User: A lone phenylalanine sits in the helical binding site on CsoR, a bacterial copper-sensing transcriptional repressor, and an 88-residue minibinder lies across it.

The target sequence is MDAESRKAIDRRLARVEGQVRGLRKMIEQGEYCCDILTQLNAARSALDHVGAEIATSHVRSCIVGHGCETEHDKAKSMSQEELFDELKVTLSRLVR

The starting binder is SNKTPGEKKEEKRKLRKLIKLLKNFIDSLREMRQDLIDRLEAVEKAPDGNSLEGVMEKARLKNKISVWKELIDNLKEILAELEEKDAQ

Computed backbone of the complex, before any changes:
């Protein structure tokens, strides 16, 4: 994962942390349930987009960049085809 | 140049194989996204599709469809970069 992708993913994760903290505060304060549910759905959406960024980063660093310095050590023993197959299985479990 | 003709040819072959693999992967993701679209259509046609639970399920599916589109679009950008490299 390159430095730019890491920063973008971290920023989005930090936003999700803030959203979860905000949800806890809304519950403590007895806020309207539909407002809480709206905020919950926003947090889930933000987390799903983090997943898309992580998958994009994996393709760029470990599959396109296979054999380069940006590649994670676990990917080095696999072919590009195996890496795509692994990612496909992982994503299919997340989306169902 | 700093690469032999044989090295350039081998790099081009590997790049074209990678492009084909990425295209096939993107197609697989499009199929997964289409399954979500079909599921959304089924909920929209269901007798209880306008219930609270049906409305929430439609919103959830619409969000997933959008997130998968973002992923597919990101990978299409990577594909375009590879295809430009292949044309050089």
């Amino acid at each position: 994962m390159d430095a730019e992708s890491r920063k973008a993913i971290d920023r989005r994760l930090a936003r999700v942390e803030g959203q979860v903290r905000g949800l806890r505060k809304m519950i403590e304060q007895g806020e309207y349930c539909c407002d809480i549910l709206t905020q919950l759905n926003a947090a889930r959406s933000a987390l799903d987009h983090v997943g898309a960024e992580i998958a994009t980063s994996h393709v760029r660093s470990c599959i396109v960049g296979h054999g380069c310095e940006t590649e994670h050590d676990k990917a080095k023993s696999m072919s590009q085809e195996e890496l795509f197959d692994e990612l496909k299985v992982t994503l299919s479990r997340l989306v169902r | 140049s700093n690469k032999t003709p044989g090295e350039k040819k081998e790099e081009k072959r590997k790049l074209r194989k990678l492009i084909k693999l990425l295209k096939n992967f993107i197609d697989s993701l499009r199929e997964m996204r289409q399954d979500l679209i079909d599921r959304l259509e089924a909920v929209e046609k269901a007798p209880d599709g306008n219930s609270l639970e049906g409305v929430m399920e439609k919103a959830r599916l619409k969000n997933k469809i959008s997130v998968w589109k973002e992923l597919i679009d990101n990978l299409k950008e990577i594909l375009a970069e590879l295809e430009e490299k292949d044309a050089q």

How do they fit together?

Expert: Every structure and binding outcome here is computed, and none comes from an experiment. The binder's first helix gathers L18, L21, L22 and F25 around that phenylalanine, target F84. Its second helix follows a more polar stretch, including target S45, D48, H49 and T56. Each step is compared with the template, meaning the best design so far.

User: Binder L22 rests on target F84, and binder E70 hydrogen-bonds to target H49. How does L22→V + E70→H stack up against the template?

Expert: Roughly level in predicted binding, so the template stays. V22 still meets target F84, though binder L18 no longer does. H70 hydrogen-bonds to target H49 and E53 and touches A52. The replacements may each matter little, or they may offset each other.

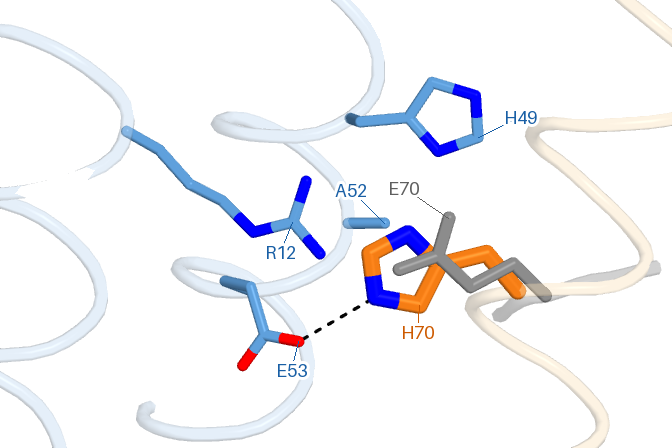
E70→H beside target R12, H49, A52 and E53, with the old side chain gray, the new one orange and target residues blue. Throughout, dashed lines are the polar contacts of just the one model drawn; the description keeps to bonds found in a majority of the models.

User: Binder E81 forms a salt bridge with target R60. Does the E81→W variant bind more tightly?

Expert: No, predicted binding is essentially unchanged, and E81 stays. The tryptophan finds no steady partner, which suggests that this salt bridge, near the end of the second helix, contributes little.

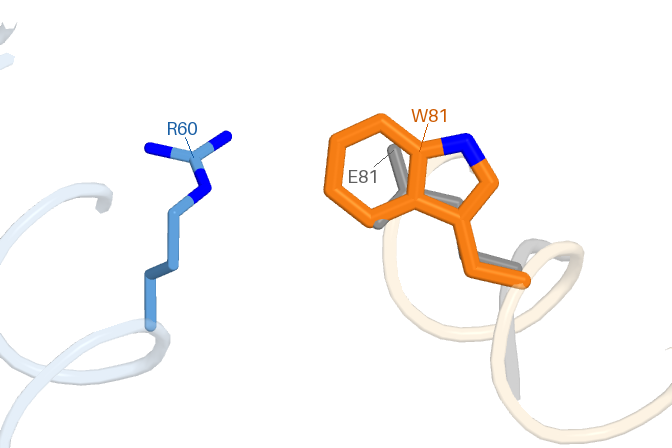
E81→W beside target R60.

User: Could L22→S, at the leucine lying against target F84, give the binder a tighter hold?

Expert: No, the modelled hold stays similar, so L22 remains. Serine only grazes target F84, and binder L18 loses touch with the ring. A full leucine seems dispensable here, perhaps because binder L21 and F25 still cover it.

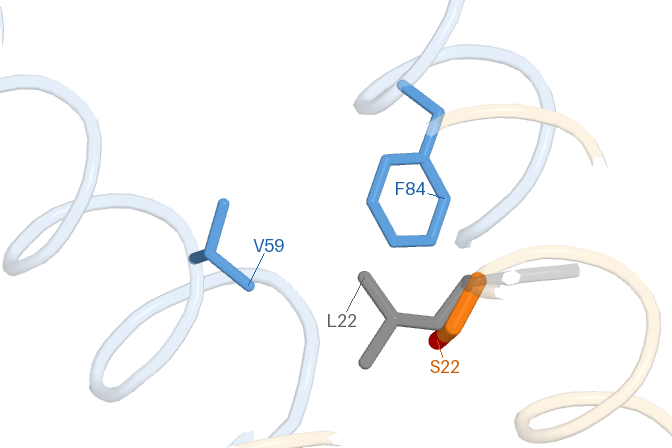
L22→S near target V59 and F84.

User: How would E70→D, shortening the side chain that hydrogen-bonds to target H49, change the interaction?

Expert: It likely wouldn't, according to the prediction, and the template stands. Aspartate keeps both the charge and the bond to target H49, which may be why. Binder N74 adds a hydrogen bond to target E53 without evident benefit.

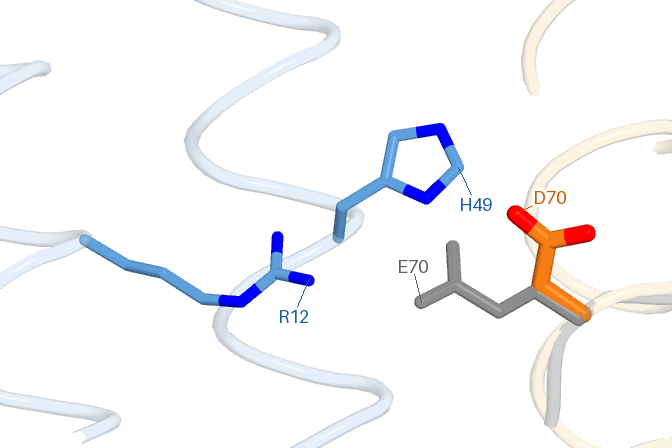
E70→D near target R12 and H49.

User: On the first helix, L22 contacts target F84, while L29 just brushes target L91. Is the L22→K + L29→Y version a better binder?

Expert: No, it is predicted to be far poorer and is dropped. The model cannot place this binder reliably, so there are no new contacts to interpret. A charge beside hydrophobic residues or a bulky tyrosine could be responsible, but this step cannot separate them.

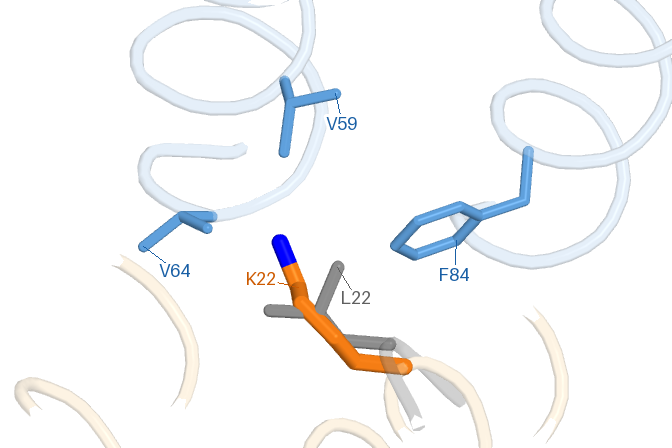
L22→K with target V59, V64 and F84.

User: E70→G removes the side chain that bonds to target H49. Where does it stand against the template?

Expert: Ahead of it in predicted binding, and it becomes the template. Glycine makes no lasting contact with the target, so the contacts do not explain the gain.

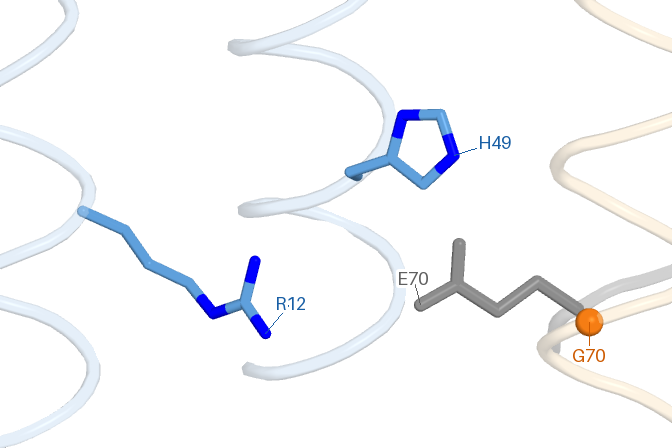
E70→G beside target R12 and H49.

User: Binder W68, on the second helix, lies against target L91 and V95. Does W68→K make binding tighter?

Expert: No, predicted binding is weaker, so W68 stays. Lysine reaches target V95 but not L91. The likely cost is placing a charged group in a hydrophobic patch, where it has less access to water.

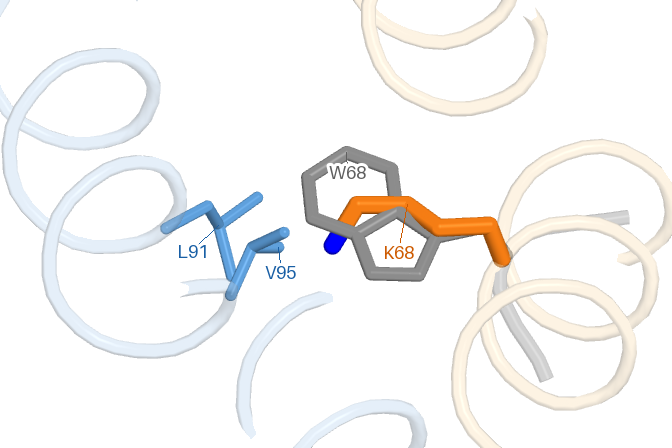
W68→K against target L91 and V95.

User: Binder N63 sits against target S45 and hydrogen-bonds to both S45 and D48. Could N63→R tighten the hold?

Expert: No, the computed hold is looser, and the replacement is set aside. Arginine forms a salt bridge with target D48 and a hydrogen bond to N41, but also presses against S45 and the positively charged R44. Repulsion between the arginines may outweigh the new bonds.

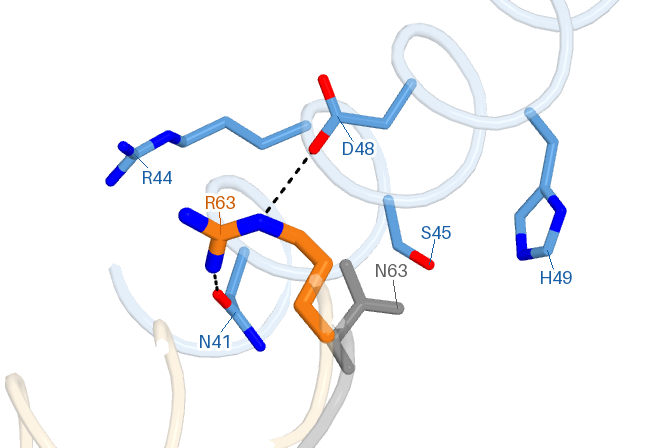
N63→R among target N41, R44, S45, D48 and H49.

User: Binder V67 nestles against target D48 and H49. What would V67→L do to the interaction?

Expert: It is predicted to weaken it, so the template is unchanged. Leucine touches target D48, A52 and V95. Meanwhile binder N63 loses its packing against target S45 and its bond to D48, and binder M32 leaves target S92. The larger side chain probably wedges the helices out of their fit.

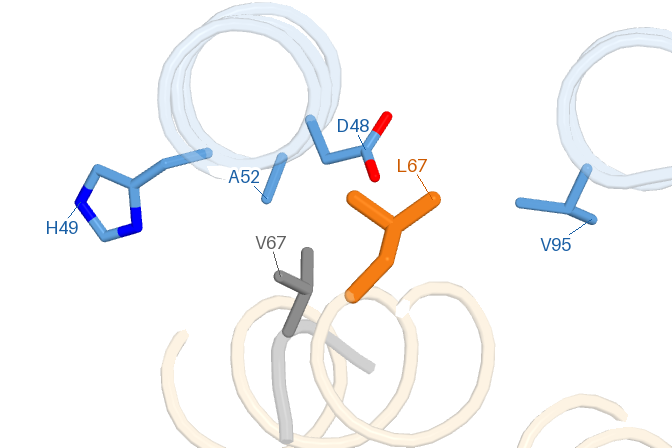
V67→L among target D48, H49, A52 and V95.

User: Binder L18 spans target V64 and F84. Does L18→W make a better binder?

Expert: No, a poorer one by prediction, so L18 stays. Tryptophan keeps target F84 but trades V64 for C62, I63 and Q80. Binder K14 and K17 gain contacts around target Q80, while binder L82 also loses target V64. The large ring seems to rearrange this end of the interface, and the added contacts do not compensate.

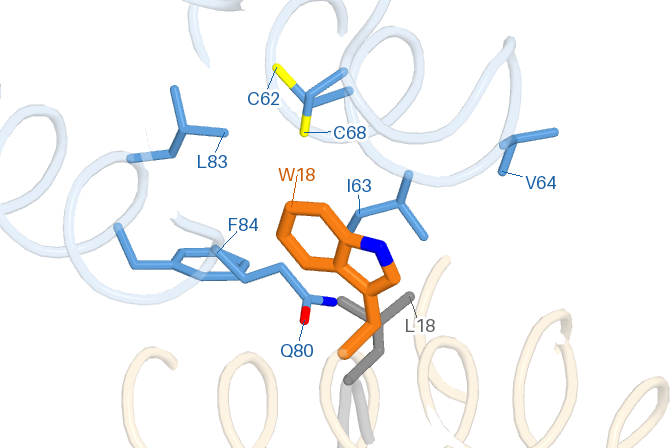
L18→W with target C62, I63, V64, Q80 and F84.

User: In the template, binder K64 only skims target D48, L94 and V95, and binder I78 leans on target R60. How does K64→Q + I78→V compare?

Expert: About level in modelled binding, and neither is carried forward. Q64 settles against target V95 and V78 still reaches target R60, while binder M32 loses target K88. The pair appears tolerated, perhaps because one position stays polar and the other hydrophobic.

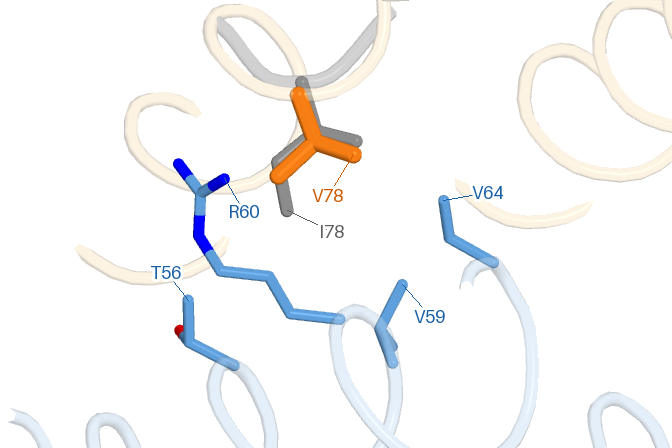
I78→V near target T56, V59, R60 and V64.

User: Binder L22 touches target F84, and the binder's own R60 sits near the like charge of target R44. Does L22→P + R60→E bind more tightly?

Expert: No, predicted binding is far weaker, and the pair is discarded. E60 forms a salt bridge with target R44, and P22 touches target I63 and F84. However, binder L18 loses target V64 and F84, and binder L82 shifts from target V64 to I63. Proline cannot donate a backbone hydrogen bond and plausibly distorts the first helix, though neither replacement is tested alone.

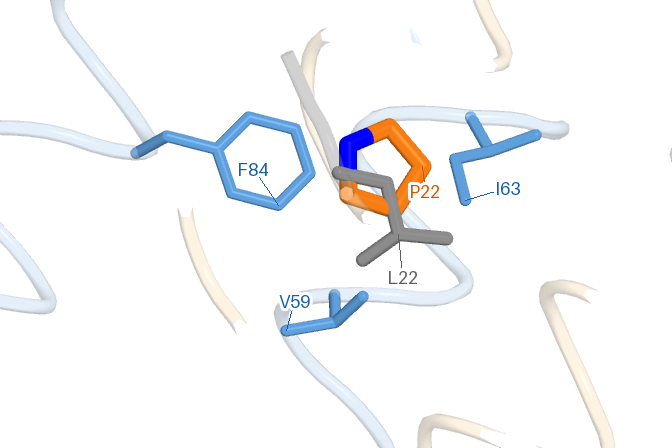
L22→P near target V59, I63 and F84.

User: Could N63→S, shrinking the residue bonded to target S45 and D48, give a firmer hold?

Expert: No, the expected hold is similar, so N63 remains. Serine keeps the bond to target S45. Binder K64 now pairs with target D48, and binder L52 and M56 reach target C34 and L37, respectively. A small polar residue seems sufficient here.

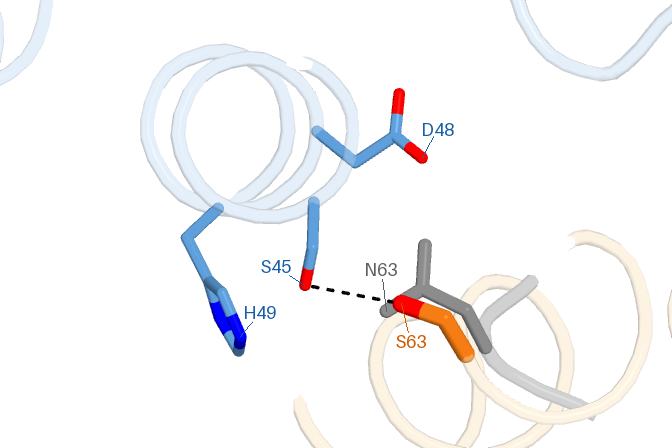
N63→S beside target S45, D48 and H49.

User: How would V67→A, trimming the valine against target D48 and H49, change the interaction?

Expert: It would strengthen it, by prediction, and A67 joins G70 in the template. Alanine keeps both contacts. Binder K64 gains a salt bridge with target D48, binder R39 bonds to the backbone of target V95, and binder N63 switches its hydrogen bonding from target S45 and D48 to N41. Since leucine does worse than valine and alanine better, this looks like a tight spot where less bulk lets the helices settle together.

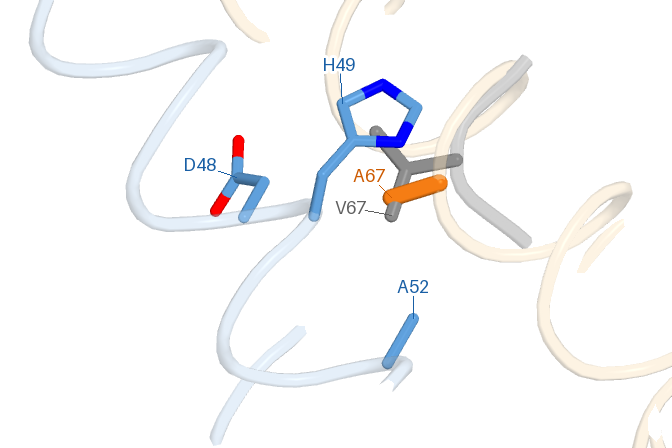
V67→A against target D48, H49 and A52.

User: Binder L22 meets target F84, and binder L75, on the other helix, meets target V59. Is L22→W + L75→W a better binder than the template?

Expert: No, it is computed to be much poorer, and both leucines stay. W22 contacts target V59, I63, V64 and F84, and W75 contacts target V59 and L87. Yet binder L18 loses target V64, binder L21 loses target Q80, and binder R39 loses its backbone bond. Together the rings probably overfill the space, although the share of each is unknown.

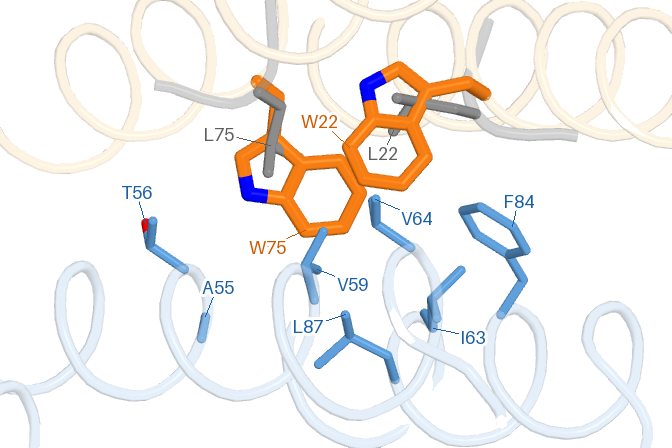
L22→W + L75→W among target V59, I63, V64, F84 and L87.

User: Binder W68 covers target L91 and V95, while binder G70 has no stable partner. How does W68→L + G70→E stack up?

Expert: Ahead in predicted binding, so both enter the template. L68 keeps target V95. The restored E70 forms a salt bridge with target R12, hydrogen-bonds to H49 and lies against H49 and A52. Leucine may suit the hydrophobic patch where lysine does not, and glutamate may sit better with smaller neighbors at 67 and 68. This step cannot credit either alone.

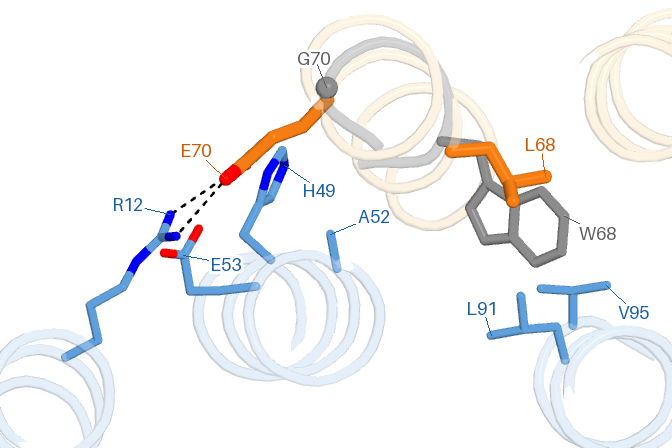
W68→L + G70→E with target R12, H49, A52, E53, L91 and V95.

User: Binder R39, on the first helix, now makes only glancing contact with target V95 and R96. Does R39→E bind more tightly?

Expert: No, computed binding is essentially the same, and R39 stays. Glutamate makes no consistent target contact, so the position is probably too peripheral for its charge to matter much.

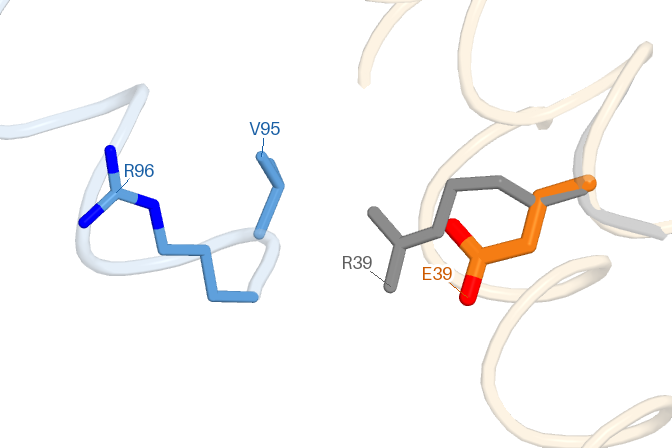
R39→E near target V95 and R96.

User: Which design comes out best overall?

Expert: The one carrying V67→A + W68→L, with position 70 back at its original glutamate. It is predicted to bind far better than the start, and its interface is modelled with confidence.

Its sequence is SNKTPGEKKEEKRKLRKLIKLLKNFIDSLREMRQDLIDRLEAVEKAPDGNSLEGVMEKARLKNKISALKELIDNLKEILAELEEKDAQ

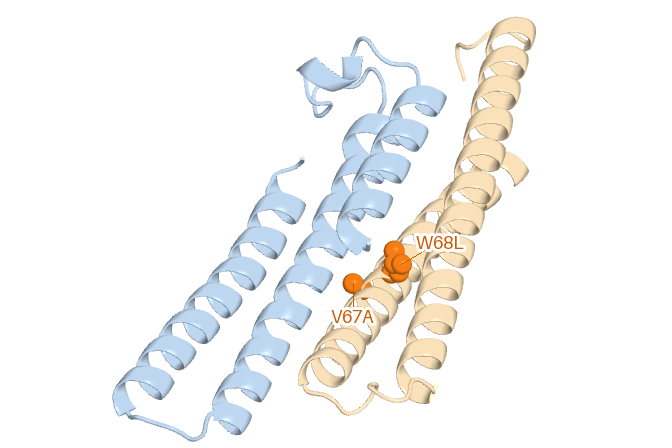
The whole final complex, with the target pale blue, the binder pale orange and the changed side chains, A67 and L68, as orange spheres.

User: What does this target want from a binder?

Expert: The predictions favor hydrophobic cover for target F84 from binder L18, L21, L22 and F25, though position 22 tolerates something smaller. Binder L18 and L82 flank target V64, binder M32 and L68 cover target V95, and binder L71 and L75 follow the target helix from A52 to V59. Several of these are never varied, so their importance is inferred from contacts alone.

Against target D48 and H49, the favored residue at binder position 67 is a small alanine, paired with leucine at 68. Polar partners surround it: binder N63 meets target N41, binder K64 meets target D48, and binder E70 meets target R12 and H49, although glutamate's value seems to depend on its neighbors.

The predictions disfavor extra bulk at binder positions 18 and 67, arginine at 63 and lysine at 68. Lysine, proline and tryptophan at 22 are also suspect, though each appears only in a pair. Overall, they favor side chains that fit the available space and preserve the surrounding packing over larger ones that simply touch more of the target.